# A minibinder against the molybdopterin synthase catalytic subunit

The starting design is a 72-residue helical minibinder that lays helices 1 and 3 against a eukaryotic molybdopterin synthase catalytic subunit. All structures here are models, and every effect on binding is a prediction drawn from them, not a measurement.

Target sequence: MEQEQQTQNYIKITAEPLDLLAINRLVQRDTAGAIVNFIGTTRDSFEGKQVESLEYEAYVPMAEKEMLKLCQHARSQWDLQGIAIFHRIELVPVGEASVIISVSSAHRADALQACTNLIDRLKETVPIWKKERYSDGTCSWKQNCPGCTKHKQQQ

Starting design: GEEEEEFSEFDYKLNRQLLEVKQELRRGTISISIARQKFRNILNEIDEHPEEESPHTEAGARFIRFILKQLQ

Predicted complex (target, then binder):
Amino acid sequence: MEQEQQTQNYIKITAEPLDLLAINRLVQRDTAGAIVNFIGTTRDSFEGKQVESLEYEAYVPMAEKEMLKLCQHARSQWDLQGIAIFHRIELVPVGEASVIISVSSAHRADALQACTNLIDRLKETVPIWKKERYSDGTCSWKQNCPGCTKHKQQQ
Amino acid sequence: GEEEEEFSEFDYKLNRQLLEVKQELRRGTISISIARQKFRNILNEIDEHPEEESPHTEAGARFIRFILKQLQ
């Protein structure tokens, strides 16, 4: 079908588990020399506590629009083919992906640089909110302490 | 494509305001108490502009209320 374009964006916010292979197929192109993936997963520990899961919520209509803007900005800087940004919301268990960003390009440098820009910008500008839940039944909302800020930025 | 409602300039303004508060919290430049007040001010602004009401504005308000619940 002519509906799949060489330079198409695939954006989704969903409560369902993310399927890396399916997302990669969306961005695959015969003309691509590279596909770069960023996969954000839930770690099993944080500051000595056993992490059970992450809970995410999003301002979904706006988050999808902001993700599209990120794709448009990346295309203005790098020569890209497919871009996929999928973010899971609600409960994300340990080891499962909360976010997958996949980028294809004829040139690996473009794909690598764009993917880095996309994840950094996504964490900065997209209205998605994260909460960590621990095995002892406690939750962490930490944004104001130096050590805790480091951990939140990494996730 | 599909028939989706456009975001108004009011919707974009609200999104910029909420993201600014989130970033200030992440950087530690405001307290939780101040952040809560700023989020409530955004909700009040929505209430003061019923002419801007839309499904997108309602979704934004629900998201801010979720945040406020988490900040208690």

The binder's Phe7, Tyr12 and Asn15 gather around Met62 on a target helix. Further along helix 1, Leu19 rests on the target's Thr125 and Pro127, while Lys22 and Gln23 hydrogen-bond to the target backbone. Helix 3 sets Phe63 among the target's Tyr59, Pro127 and Trp129, and its Phe66, Ile67 and Leu71 also touch Trp129.

Each variant is built on, and compared with, the best design so far, called the working design.

## Helix 3 and the target's aromatic residues

With lysine in place of the binder's Phe63, predicted affinity falls sharply. The phenyl ring spans the target's Glu57 to Tyr59 and Pro127 to Trp129, whereas the lysine variant has no reliable pose. A flexible, charged chain is probably a poor substitute on this largely nonpolar patch.

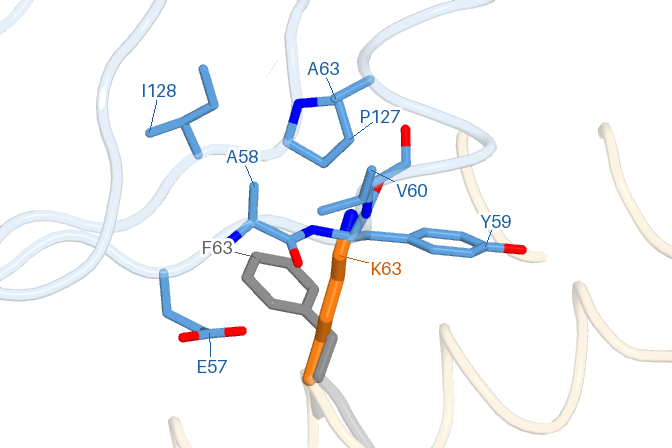
Lysine in place of Phe63, overlaid on the earlier pose near the target's Tyr59, Pro127 and Ile128, with the old side chain gray, the new one orange and target residues blue. Here and below, any dashes link polar atoms that lie close in one sampled model; some don't hold up in repeat predictions, and the text doesn't count them.

The binder bearing phenylalanine in place of Tyr12 and tryptophan in place of Ile67 is predicted to engage the target about as tightly as the working design. Phe12 keeps the target's Met62 and Lys65, and Trp67 reaches beyond Trp129 to Glu57, Lys130 and Trp141. The binder's Lys22 and Gln23 lose their hydrogen bonds, perhaps canceling any gain. Neither mutation is kept.

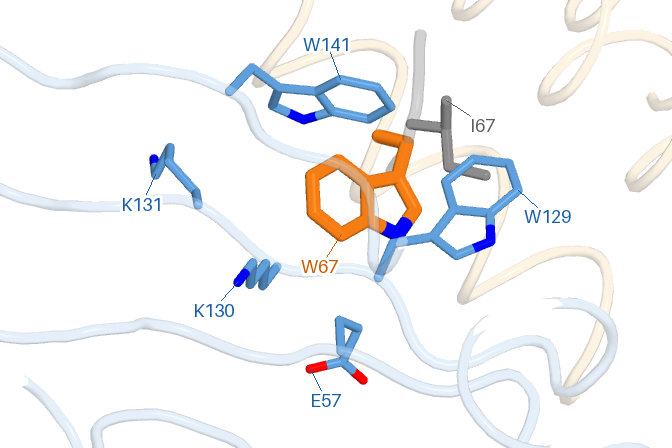
Tryptophan in place of Ile67, with the target's Glu57, Trp129, Lys130 and Trp141.

## Helix 1 and the N-terminal loop

For glutamine in place of the binder's Asn15, predicted binding is steady. The longer amide stays on the target's Met62 and trades a hydrogen bond with Glu66 for contact with Pro127, apparently an even exchange. Asn15 stays.

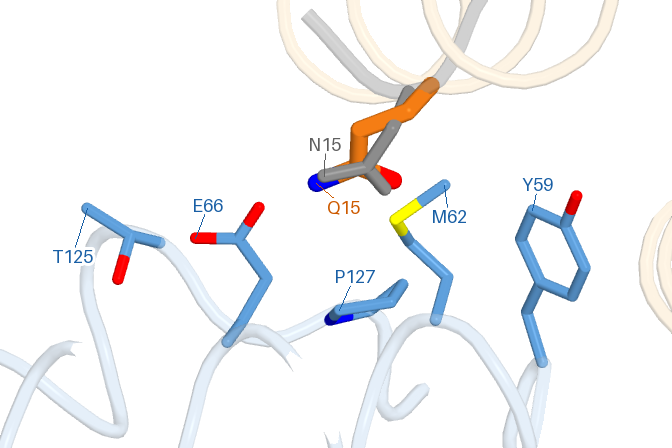
Glutamine in place of Asn15, with the target's Met62, Glu66 and Pro127.

Methionine in place of the binder's Lys22 greatly improves predicted affinity. The hydrogen bond to the target's Ile128 backbone goes, but methionine still lies against Trp129, now joined by the binder's Leu25. Partly burying a charge is costly, so a neutral chain of similar reach may suit this spot better. This variant becomes the working design.

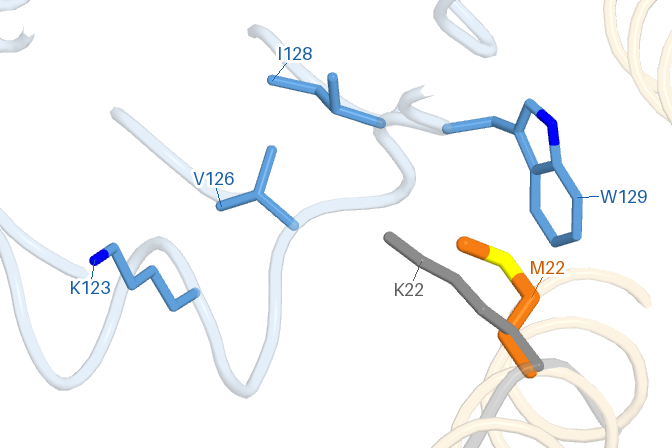
Methionine in place of Lys22, with the target's Val126, Ile128 and Trp129.

The binder bearing histidine in place of Asn15 is expected to engage the target far less tightly. Asparagine touches the target's Met62, but with histidine no dependable pose emerges. A rigid ring may fit badly where an amide is accepted.

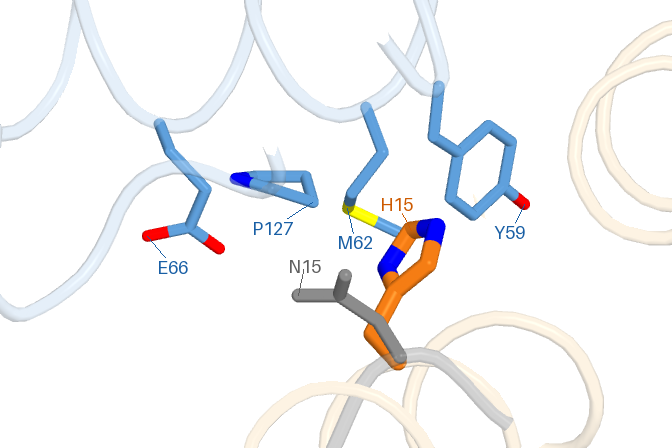
Histidine in place of Asn15, overlaid on the earlier pose near the target's Met62, Glu66 and Pro127.

For methionine in place of Phe7, lysine in place of Tyr12 and leucine in place of Phe66, predicted binding is much lower. The original rings cover the target's Pro61, Met62 and Lys65 at one end of the site and Glu57 and Trp129 at the other. Without them the placement is uncertain, and no single mutation can be blamed.

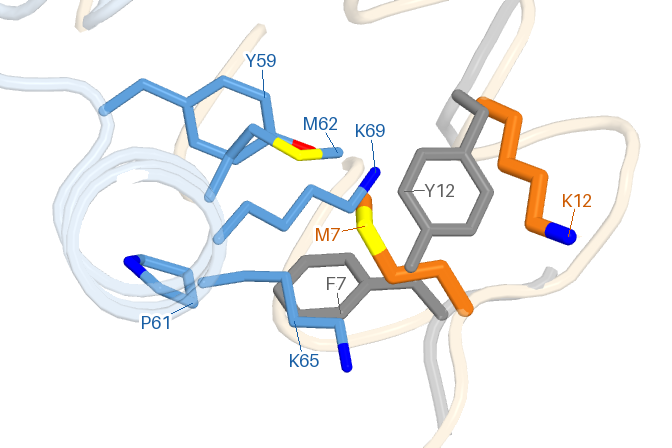
Methionine in place of Phe7 and lysine in place of Tyr12, overlaid on the earlier pose near the target's Pro61, Met62 and Lys65.

## Where both helices meet the target

Glutamate in place of Asn15, phenylalanine in place of His56 and histidine in place of Phe63 together cut predicted affinity steeply. No trustworthy pose remains to compare. The glutamate could repel the target's Glu66, and histidine offers Pro127 and Trp129 a smaller, more polar ring, but these effects cannot be separated.

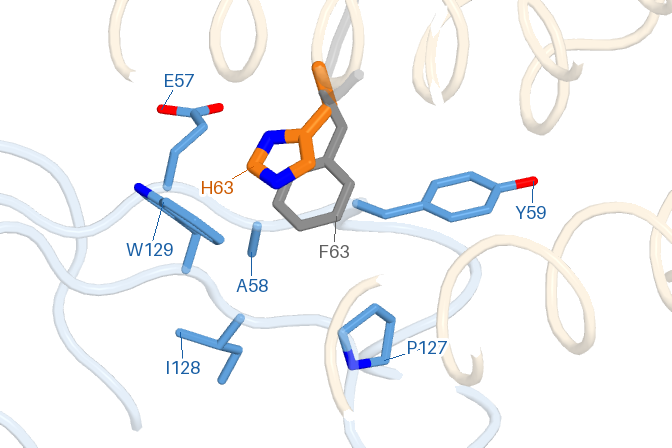
Histidine in place of Phe63, overlaid on the earlier pose near the target's Tyr59, Pro127 and Trp129.

The binder bearing tyrosine in place of Met22 and isoleucine in place of Ala59 is predicted to hold the target much less tightly. Both positions keep their target partners: Trp129 for the first, Tyr59 and Pro61 for the second. However, the binder's Leu18, Leu25 and Phe63 lose contact with Tyr59, Trp129 and Ile128 respectively, suggesting that the added bulk props the surfaces apart.

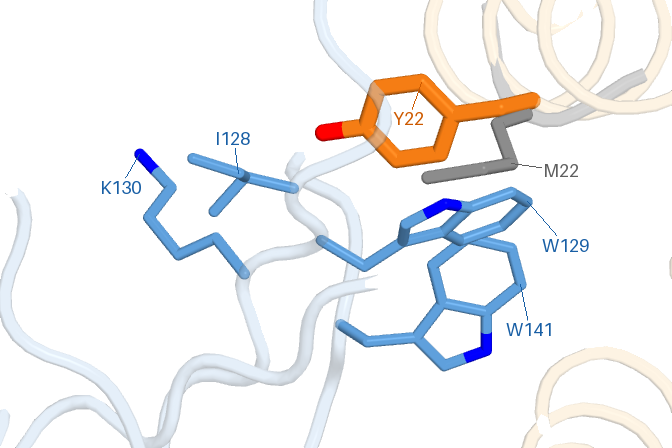
Tyrosine in place of Met22, with the old binder overlaid on the new pose near the target's Ile128 and Trp129.

For leucine in place of Phe7, leucine in place of Asn15 and methionine in place of Gln23, computed binding is far lower. The original residues touch the target's Pro61, Met62 and Lys65 and hydrogen-bond to its Glu124 backbone. The replacements offer neither a ring nor an amide, but the variant's pose is too uncertain to show which loss matters.

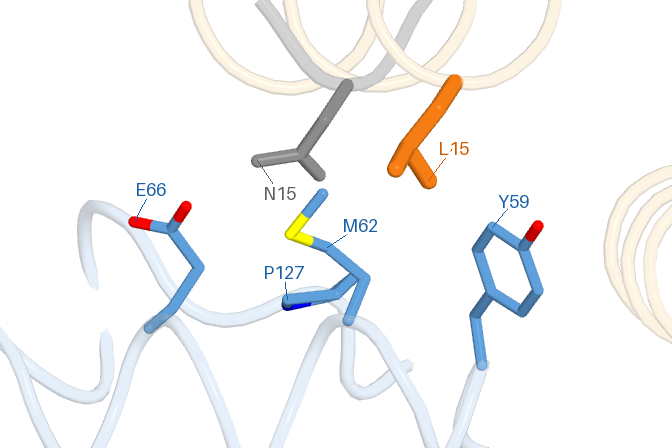
Leucine in place of Asn15, with the target's Tyr59, Met62, Glu66 and Pro127.

Predicted affinity diminishes with methionine in place of Tyr12 and leucine in place of Ile67. Met12 touches the target's Met62 and Lys65, and Leu67 stays on Trp129. The cost may lie elsewhere: the binder's Met22 moves from Trp129 to Pro127, Phe63 leaves Ile128, and Gln70 stops resting against Lys131.

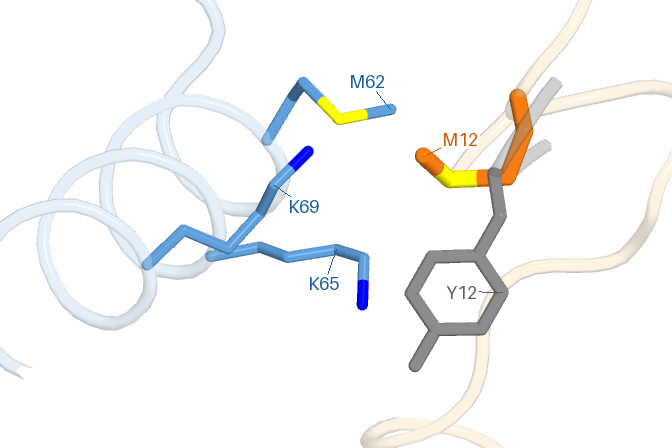
Methionine in place of Tyr12, with the target's Met62, Lys65 and Lys69.

The binder bearing phenylalanine in place of Leu19, isoleucine in place of Ala59 and methionine in place of Phe63 is expected to engage the target less tightly. It docks differently, with Phe19 leaving the target's Thr125 and Pro127 for the strands around Glu57 and Trp129. Ile59 moves to Trp129, and Met63 lies on Met62, Pro127 and Trp129. Reshaping these side chains together seems to spoil the original fit.

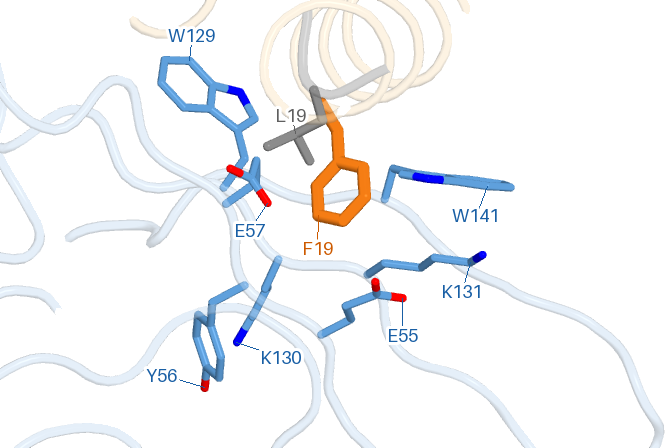
Phenylalanine in place of Leu19, with the old binder overlaid on the new pose near the target's Glu57, Trp129 and Trp141.

For isoleucine in place of Leu19 and glutamate in place of Ala59, predicted binding is higher. Ile19 adds the target's Val126 to its contacts with Thr125 and Pro127, while Glu59 stays on Tyr59 and Pro61. The binder's Arg62 gains a salt bridge to the target's Glu57, and Tyr12 and Leu25 pick up Lys65 and Trp141. Either mutation could be responsible, and both enter the working design.

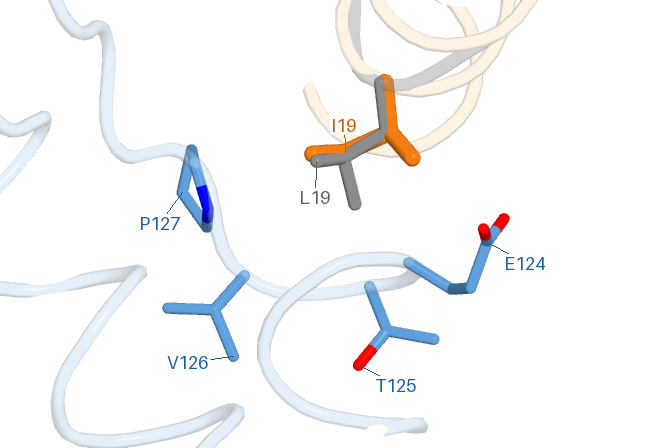
Isoleucine in place of Leu19, with the old binder overlaid on the new pose near the target's Thr125, Val126 and Pro127.

## The target's strands and the Met62 patch

Tyrosine in place of Leu25, proline in place of Arg26 and tyrosine in place of Glu59 greatly diminish predicted affinity. Position 25 loses the target's Trp129 and Trp141, Pro26 meets Lys142 and Gln143, and position 59 keeps its partners. The pose shifts and the binder's Arg62 loses its salt bridge. Proline, lacking a backbone NH, may also distort helix 1.

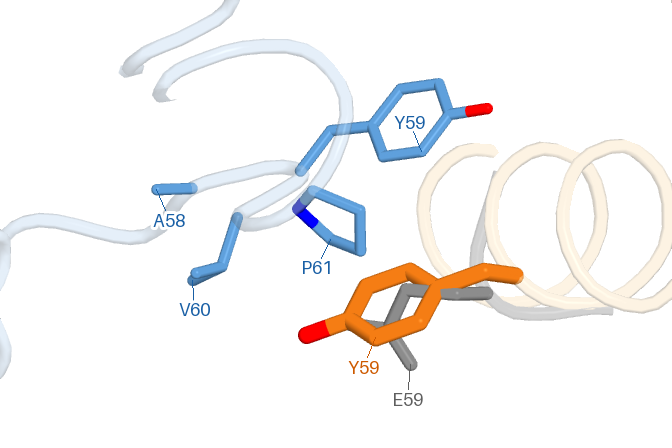
Tyrosine in place of the binder's Glu59, with the target's Ala58, Tyr59 and Pro61.

The binder bearing isoleucine in place of Phe63 and tryptophan in place of Phe66 is predicted to engage the target far less tightly. Both original rings touch the target's Glu57 and Trp129, and the variant finds no convincing pose. Isoleucine is nonpolar, so shape may matter at 63, though the larger ring at 66 could also be the cause.

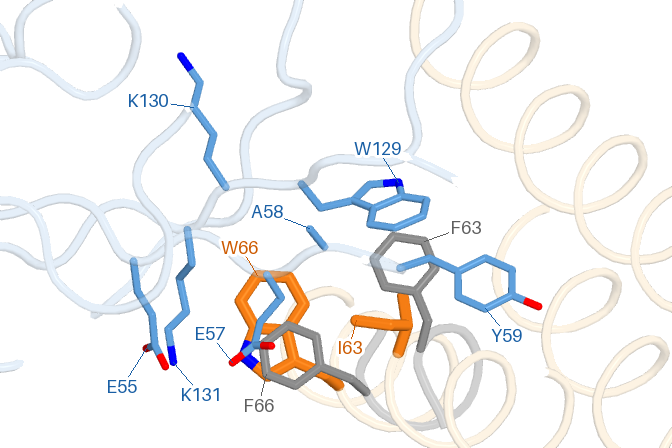
Isoleucine in place of Phe63 and tryptophan in place of Phe66, with the target's Glu57, Tyr59 and Trp129.

For serine in place of Asn15, histidine in place of Arg62 and methionine in place of Phe66, modeled binding is lower. Ser15 adds a hydrogen bond to the target's Tyr59, and Met66 keeps Glu57 and Trp129. His62, shorter and mostly uncharged, loses arginine's salt bridge to Glu57 and hydrogen bond to the Ala58 backbone. The pose shifts and the binder's Met22 leaves Trp129, so several losses may contribute.

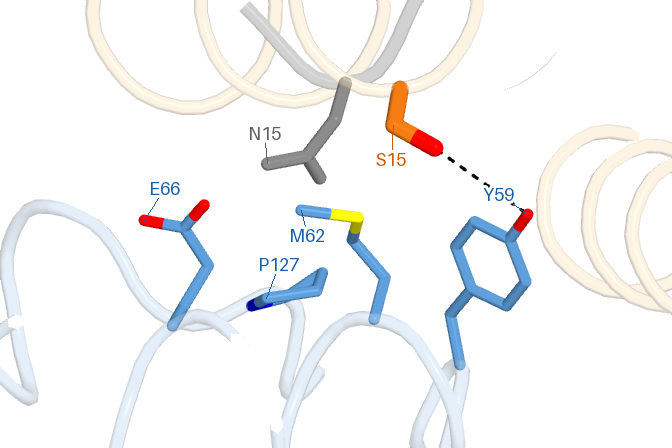
Serine in place of Asn15, with the target's Tyr59, Met62 and Pro127.

Tyrosine in place of Asn15 brings a large drop in predicted affinity. The ring keeps the target's Met62, adds Pro127 and hydrogen-bonds to Glu66, but the binder's Ile19 comes away from Thr125 and Val126. As with histidine, a ring here seems to crowd the interface.

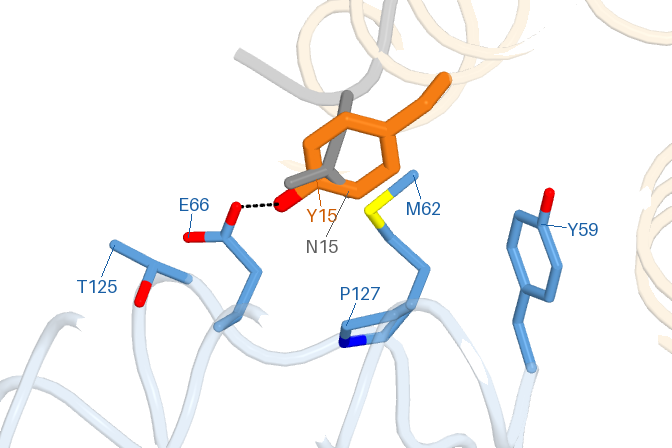
Tyrosine in place of Asn15, with the target's Met62, Glu66, Thr125 and Pro127.

## The rim and the target's Tyr59

The binder bearing threonine in place of Ser8, alanine in place of Arg26 and asparagine in place of His56 is predicted to engage the target more tightly. Position 8 makes no lasting contact either way, and Asn56 preserves the backbone hydrogen bond to the target's Tyr59. Ala26 rests against Lys142, whereas arginine only grazes its neighbors. The binder's Asn15 gains Pro127, and Gln70 switches its hydrogen bond from Lys131 to Trp129. The credit cannot be divided, and all three mutations join the working design.

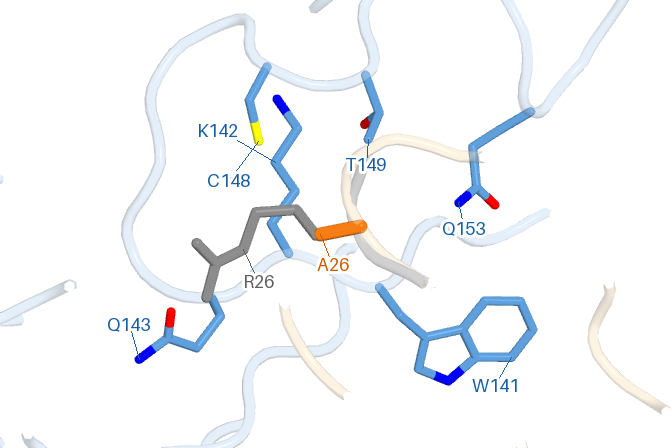
Alanine in place of Arg26, with the old binder overlaid on the new pose near the target's Lys142, Gln143 and Cys148.

For serine in place of Glu2, arginine in place of Ala26 and glutamate in place of Gly60, predicted binding is lower. Position 2 stays clear of the target, and Arg26 gives up Lys142 to brush Lys123 and Glu124. Glu60 presses on the target's Tyr59, which glycine hardly reaches. The binder's Asn15 loses Pro127, and Gln70 loses its hydrogen bond to Trp129.

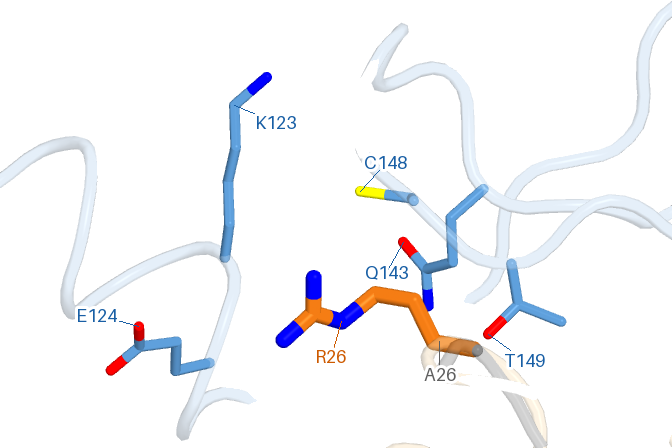
Arginine in place of Ala26, with the old binder overlaid on the new pose near the target's Lys123, Glu124 and Gln143.

Glutamate in place of Gly60, on its own, lowers predicted affinity sharply. It again meets the target's Tyr59, and the binder's Gln70 gains contact with Lys131. These contacts do not explain the drop, though a charge against that ring may be unwelcome. This mutation could account for the previous variant's loss, so Arg26 need not be at fault.

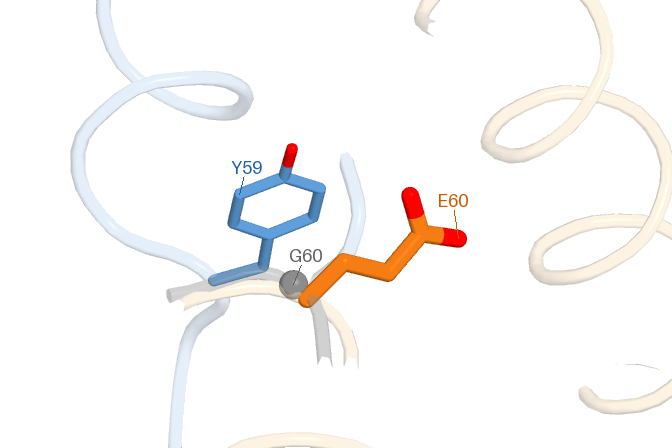
Glutamate in place of Gly60, with the target's Tyr59.

## What the target wants from a binder

The best design carries Thr8, Ile19, Met22, Ala26, Asn56 and Glu59. Its modeled interface is confident, and its predicted binding is far stronger than the starting design's.

Final design: GEEEEEFTEFDYKLNRQLIEVMQELARGTISISIARQKFRNILNEIDEHPEEESPNTEEGARFIRFILKQLQ

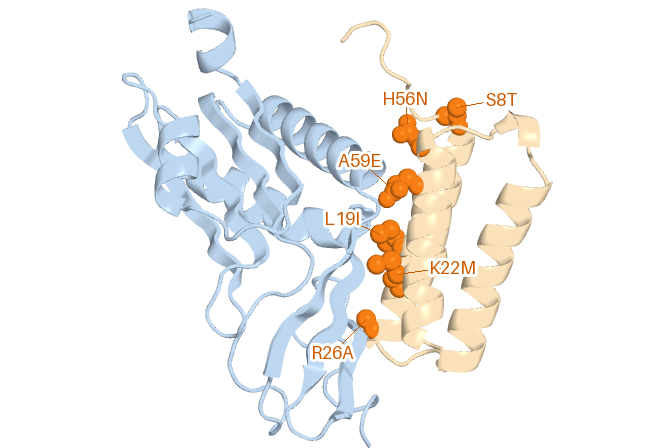
The final complex, with the target pale blue, the binder pale orange and side chains that differ from the start as orange spheres.

The predictions favor nonpolar cover for the target's Tyr59, Pro127 and Trp129. Phenylalanine at binder position 63 is central: every variant replacing it fares worse, although only lysine is tested alone. Methionine at 22, against Trp129, is the clearest single gain, and the binder's Leu25, Phe66, Ile67 and Leu71 surround the same ring.

Around the target's Met62, the models favor aromatic residues at binder positions 7 and 12, judging from combined mutations, and an amide at 15. Isoleucine at 19, glutamate at 59 and alanine at 26 belong to favorable combinations, without individual proof. Arginine at 62 suits the target's Glu57.

The predictions argue against lysine at binder positions 22 and 63, rings at 15, and glutamate in place of Gly60. Larger side chains often add contacts while their neighbors lose them, so the models favor mutations that preserve the fit of both helices.